Side-chain changes in a nanobody directed at a RES domain-containing protein

The target was a RES domain-containing protein from Pseudomonadota: MKLFRIGSSGPTWKPDDMTGAGAAAAPGRWNRPGEKVIYAAQTLAMAVLETAAHIDDGGLPLNKYVIEIDVPDDLWLGRTIVDPADLGGGWDAIPHGLASIEAGSGWYVGASSAIIELPSVIVPEERIVLINAQHADAARITTKVTRRYQYNLLFRHK

The starting nanobody, numbered sequentially and not by an antibody scheme, was: EVQLVESGGGLVQAGGSLRLFCAASGFTVSDYLIAWLRQAPGKRREWVALISPGGIKLYAKSVKDRFTISRDNAKNTVSLQMNSLKPEDTAIYFCAKAEDGGQPGYDSWGQGTQVTVSS

All structures and binding effects described here were predicted by computation, and none was measured.

The first mutant carried Y106L in CDR3, where the binder's Tyr106 lay against Gly110 of a target helix and hydrogen-bonded to its backbone. It was predicted to bind far worse than the starting nanobody, which remained the reference, the best design so far. No reliable binding orientation emerged. Leucine has neither a flat ring nor a hydroxyl group, and either loss could have mattered beside the exposed backbone of a glycine.

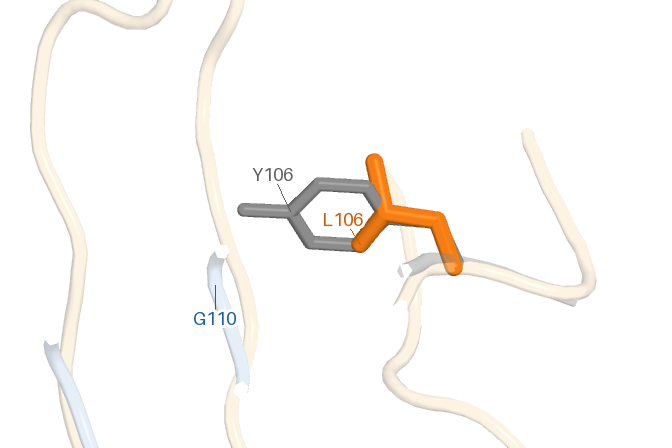
Y106L near target Gly110, superimposed on the reference pose, with the old side chain gray, the new one orange and target residues blue. In every panel, a dashed line is a polar contact in that particular model; the description keeps to bonds found in a majority of the models.

The change Y59A shortened a CDR2 tyrosine that only grazed Thr80 on a target strand. It was computed to be favorable, and this mutant became the reference. Ala59 made no persistent contact with the target, so direct contacts did not explain the gain. An effect on how neighboring binder residues settled was one possibility.

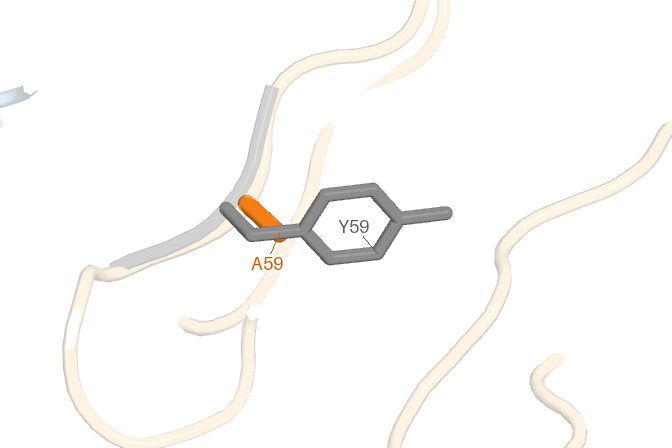
The Y59A site, with no target residue near enough to be shown.

In CDR3, P104D put aspartate in place of a proline that rested on the target's Tyr108. The mutant was expected to be a much weaker binder and was set aside. Its position on the target was uncertain. Proline offers a nonpolar ring and restrains the backbone, and the charged, more flexible aspartate probably supplied neither benefit.

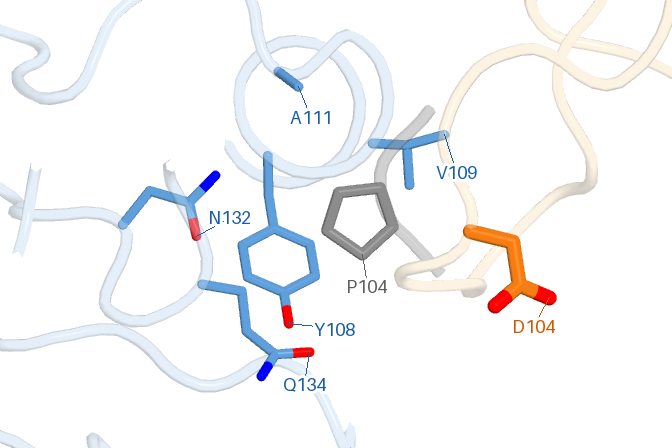
P104D overlaid on the reference pose, with target Tyr108, Val109, Ala111, Asn132 and Gln134.

Next door, G105S added a side chain to the binder's Gly105, whose backbone was hydrogen-bonded to that of target Val109. This change was predicted to weaken binding greatly, and glycine was retained. The complex could not be modelled with confidence. Such a bond brings two main chains close together, which may have left too little room even for serine.

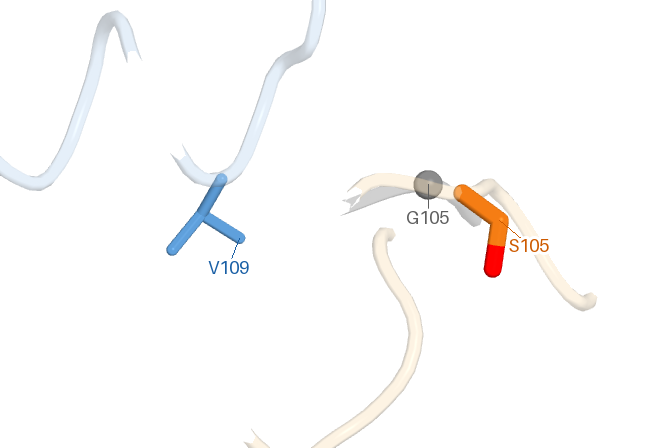
G105S beside target Val109.

The mutant P104Y offered an aromatic ring where the binder's Pro104 met target Tyr108. It was predicted to bind far worse, leaving the reference unchanged. No dependable pose was found. Since both a small acid and a large aromatic residue fared poorly here, the compact shape or backbone restraint of proline seemed to be what counted.

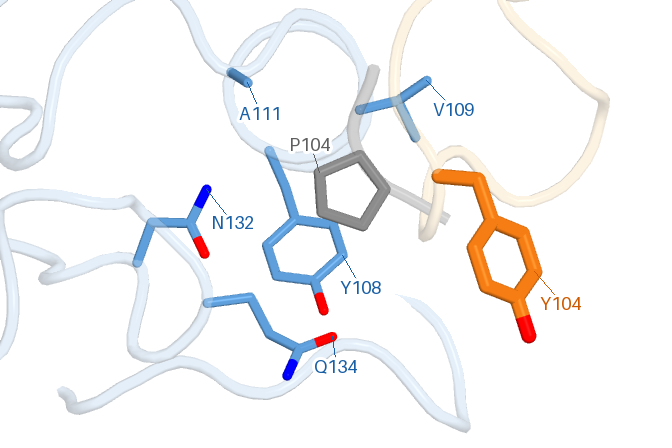
P104Y placed on the reference pose, among target Tyr108, Val109, Ala111, Asn132 and Gln134.

In CDR1, L33I moved the branch point of a leucine that contacted Gly106 and Val109 on the target helix. Predicted binding was essentially unchanged, and the reference kept Leu33. Ile33 touched the same residues, suggesting that either aliphatic shape could cover this patch.

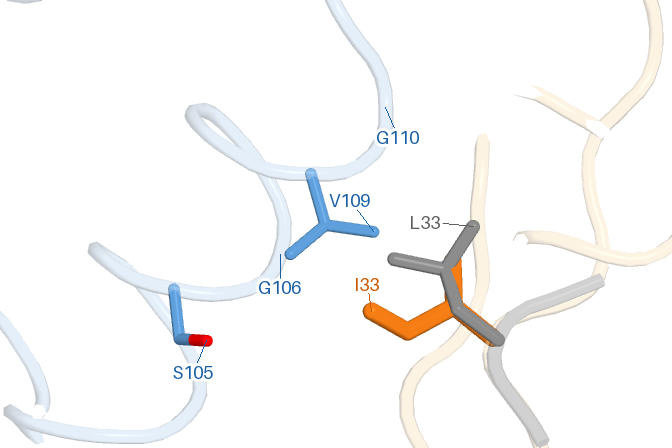
L33I facing target Ser105, Gly106, Val109 and Gly110.

Y106L was then made in the reference containing Ala59, where the binder's Tyr106 still lay on target Gly110 and bonded to its backbone. The change was again computed to be strongly unfavorable and was dropped. As before, the mutant had no well-defined pose, so the apparent need for tyrosine held with either residue at position 59.

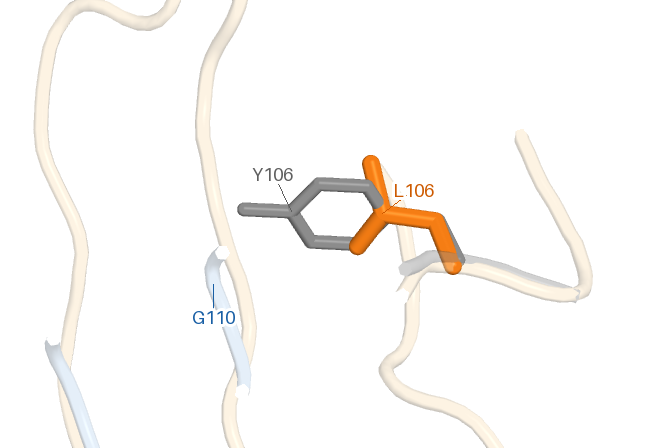
Y106L in the Ala59 background, superimposed on the reference pose near target Gly110.

The CDR2 change L58E replaced a leucine nestled against Trp107 of the target helix. A much weaker binder was expected, and Leu58 stayed. No trustworthy arrangement of the complex was obtained. The likely difficulty was the cost of stripping water from a carboxylate to set it against a largely nonpolar surface.

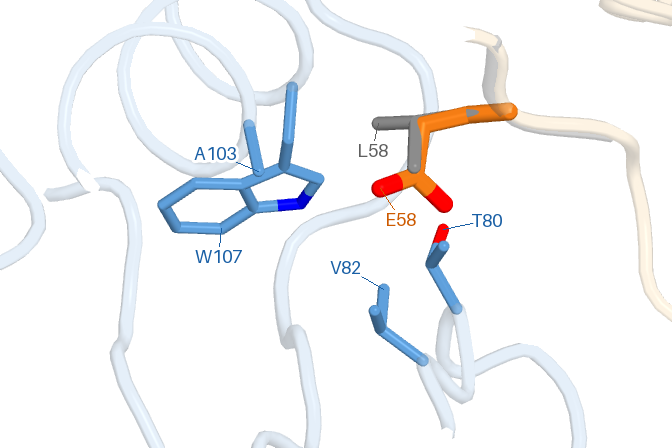
L58E overlaid on the reference pose, with target Thr80, Val82, Ala103 and Trp107.

Also in CDR2, S52N lengthened a serine that hydrogen-bonded to Glu102 of the target helix. This mutant was predicted to bind worse and was not carried forward. Asn52 bonded to the backbone of Glu102, while the binder's Gly54 lost its own backbone hydrogen bond to that residue and Leu33 gained contact with target Gly110. The longer amide probably disturbed the fit of the loop around the glutamate.

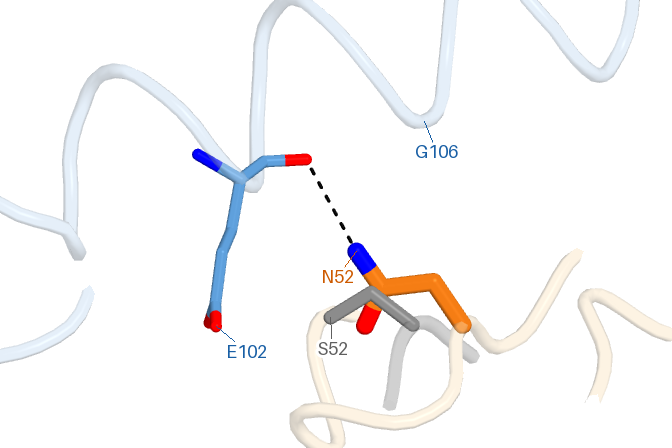
S52N with target Glu102 and Gly106.

S52T added a methyl group to the same serine, the hydrogen-bond partner of target Glu102. The change was predicted to strengthen binding greatly, and it joined Y59A in a new reference. Thr52 pressed against Glu102, while the binder's Leu50 drew away from target Gly106. Threonine plausibly added packing surface while keeping a short reach and a hydroxyl group, a combination that asparagine lacked.

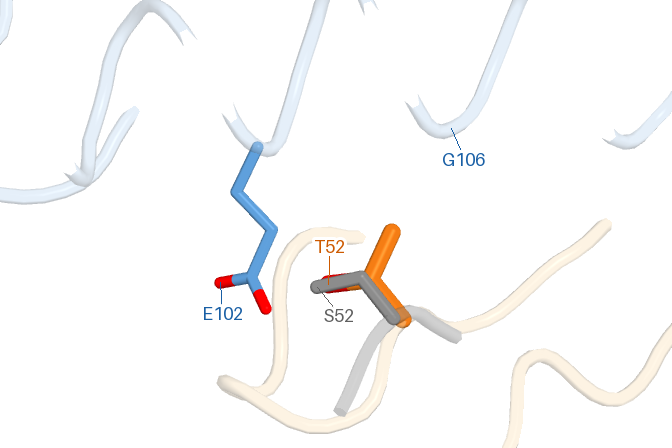
S52T with target Glu102 and Gly106.

With L33F, an aromatic ring replaced the CDR1 leucine, which now contacted target Gly106, Val109 and Gly110. The change was computed to be unfavorable, so the reference stood. Phe33 covered target Ser105, Gly106 and Val109 but not Gly110, and the binder's Leu50 and Leu58 both came against Gly106. The added contacts may have reflected a shift to accommodate the ring, at some cost to the overall fit.

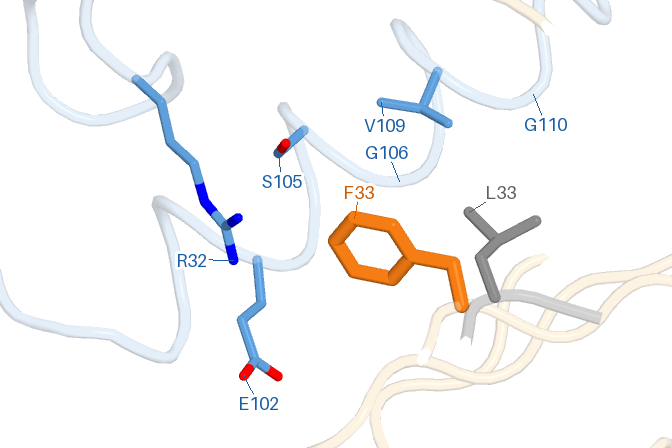
L33F among target Arg32, Glu102, Ser105, Gly106, Val109 and Gly110.

G102I placed a branched side chain on a CDR3 glycine that lightly brushed target Tyr108 and Val109. The mutant was expected to be a weaker binder and was not kept. Ile102 reached target Gly34, and the binder's Pro104 gained contact with Val109. These additions did not account for the decline, which may have come from restricting a loop that relied on glycine's flexibility.

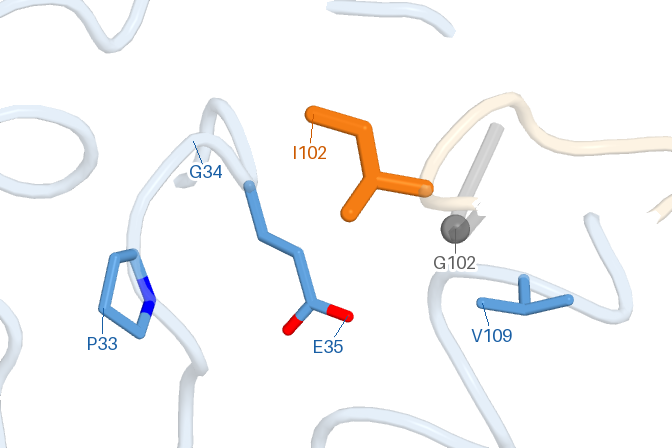
G102I near target Pro33, Gly34, Glu35 and Val109.

In CDR2, L50Y enlarged a leucine that made only glancing contact with target Gly106 and Gly110. This mutant was predicted to bind far worse, and leucine remained. Tyr50 lay against target Gly106 and Trp107 and hydrogen-bonded to the Trp107 backbone. However, the binder's Leu58 exchanged its contact with Trp107 for one with Val82, and Leu33 lost target Val109. The tyrosine apparently made room for itself at the expense of more valuable nonpolar packing.

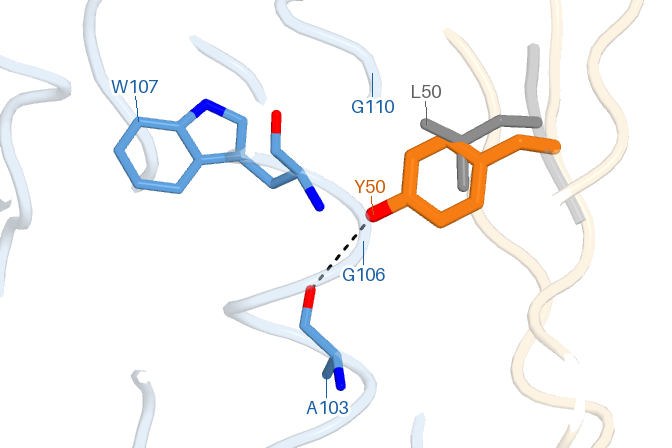
L50Y facing target Ala103, Gly106, Trp107 and Gly110.

G105T introduced threonine at the CDR3 glycine that shared a main-chain hydrogen bond with target Val109. The change was computed to be highly unfavorable and was discarded. Thr105 scarcely reached Val109 and the hydrogen bond was gone, although the binder's Pro104 gained contact with that valine. Together with the serine mutant, this suggested that the site needed the small size or unusual backbone angles of glycine.

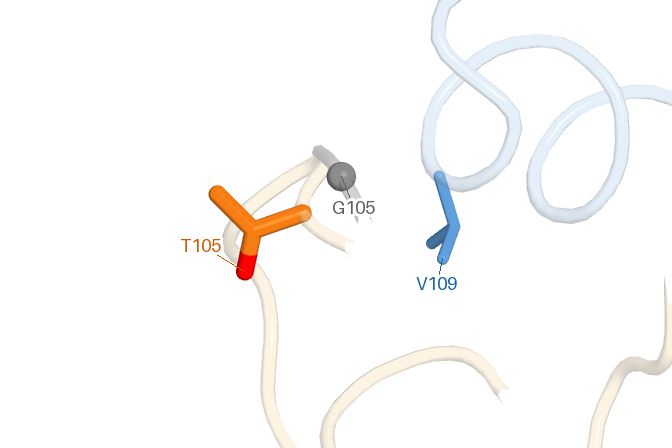
G105T beside target Val109.

The change P53T gave a hydroxyl group to a CDR2 position where proline just skimmed target Glu102. The mutant was predicted to bind about as well as the reference, which kept Pro53. Thr53 did form a hydrogen bond to Glu102. Its value may have been offset by lost interactions with water or by the loss of proline's rigidity.

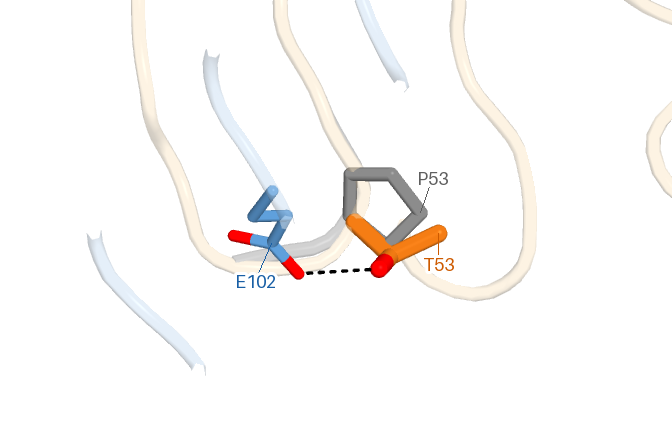
P53T beside target Glu102.

L33K brought a positive charge to the CDR1 position where leucine covered target Gly106, Val109 and Gly110. It was predicted to weaken binding severely, and the reference was retained. The mutant could not be placed reliably on the target. Taken with the isoleucine and phenylalanine results, this pointed to a patch best matched by an uncharged aliphatic group of moderate size.

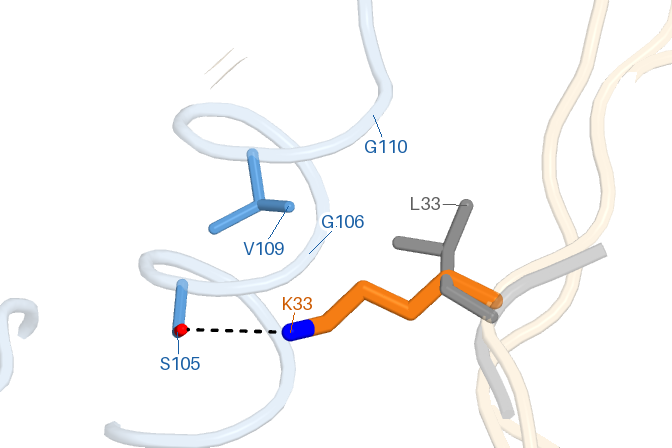
L33K superimposed on the reference pose, with target Ser105, Gly106, Val109 and Gly110.

In CDR3, D100M substituted methionine for an aspartate that had no lasting contact with the target. The mutant was expected to be a stronger binder and became the reference, retaining Ala59 and Thr52. Met100 lay along target Glu102, Ser105 and Gly106. Its flexible, nonpolar chain probably extended the covered surface of the helix, and removing a negative charge near Glu102 may also have helped.

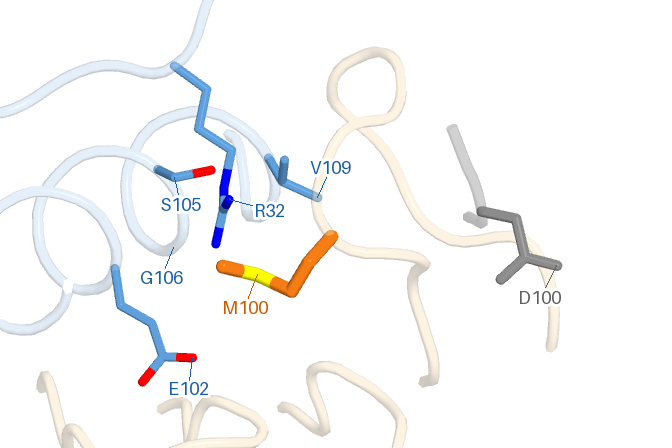
D100M with the previous binder overlaid on the new pose, showing target Arg32, Glu102, Ser105, Gly106 and Val109.

Y106S kept a hydroxyl group but removed the ring of the CDR3 tyrosine that covered target Gly110 and bonded to its backbone. The mutant was predicted to bind far worse and was not adopted. Ser106 had no stable target contact, and a new salt bridge between the binder's Arg44 and target Asp137 did not compensate. Neither leucine nor serine could stand in for tyrosine, which suggested that both its broad ring and the reach of its hydroxyl were useful.

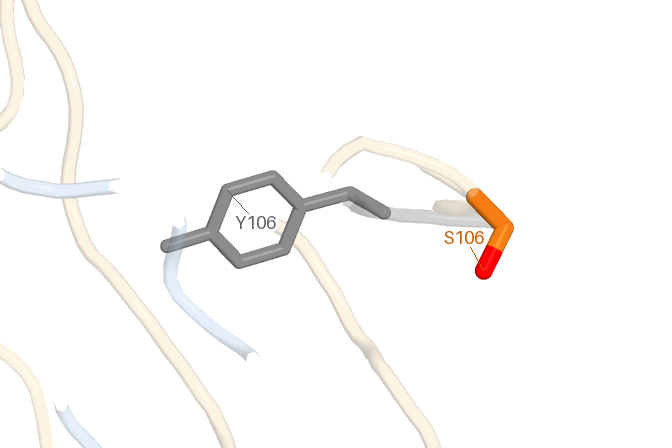
Y106S with the reference binder overlaid on the mutant's pose and no target residue near enough to be shown.

The best design overall combined S52T, Y59A and D100M. It was predicted to bind far better than the starting nanobody, with a confidently modelled interface, and its sequence was: EVQLVESGGGLVQAGGSLRLFCAASGFTVSDYLIAWLRQAPGKRREWVALITPGGIKLAAKSVKDRFTISRDNAKNTVSLQMNSLKPEDTAIYFCAKAEMGGQPGYDSWGQGTQVTVSS

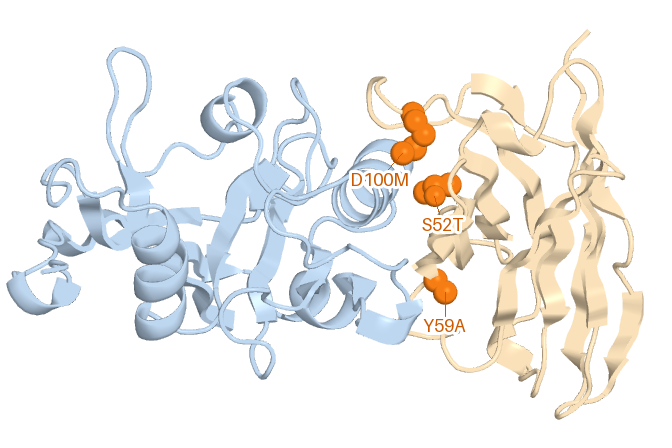
The whole final complex, with the target pale blue, the binder pale orange and the side chains that differ from the start as orange spheres.

The predictions favored a binder that fitted closely along the target helix from Glu102 to Gly110. At one end, the binder's Thr52 and the backbone of Gly54 hydrogen-bonded to target Glu102 in the final model, with threonine preferred to serine or asparagine. The middle of the helix was best served by nonpolar binder side chains: leucine or isoleucine at position 33 over Gly106 and Val109, Leu58 against Trp107, Leu50 near Gly110, and Met100 along Glu102, Ser105 and Gly106. At the other end, the binder's Pro104, Gly105 and Tyr106 supplied compact packing, a main-chain hydrogen bond and an aromatic cover for target Gly110, and tolerated none of the replacements tried.

Other contacts were present but never varied. The binder's Trp47 met target Thr80 and Ser112, Ile56 met Leu87 and Ala103, and Lys61 lay on Ile81, close to the like charge of Arg79. The binder's Lys64 bonded to the backbone of target Ile81 and formed salt bridges with Asp83 and Asp86.

At binder position 59, alanine was preferred to tyrosine without an evident contact to explain it. The predictions argued against the charged residues tried at positions 33, 58 and 104, aromatic bulk at 33, 50 and 104, and added side chains at Gly102 and Gly105. They favored extra contact only where it left the close fit along the helix largely intact.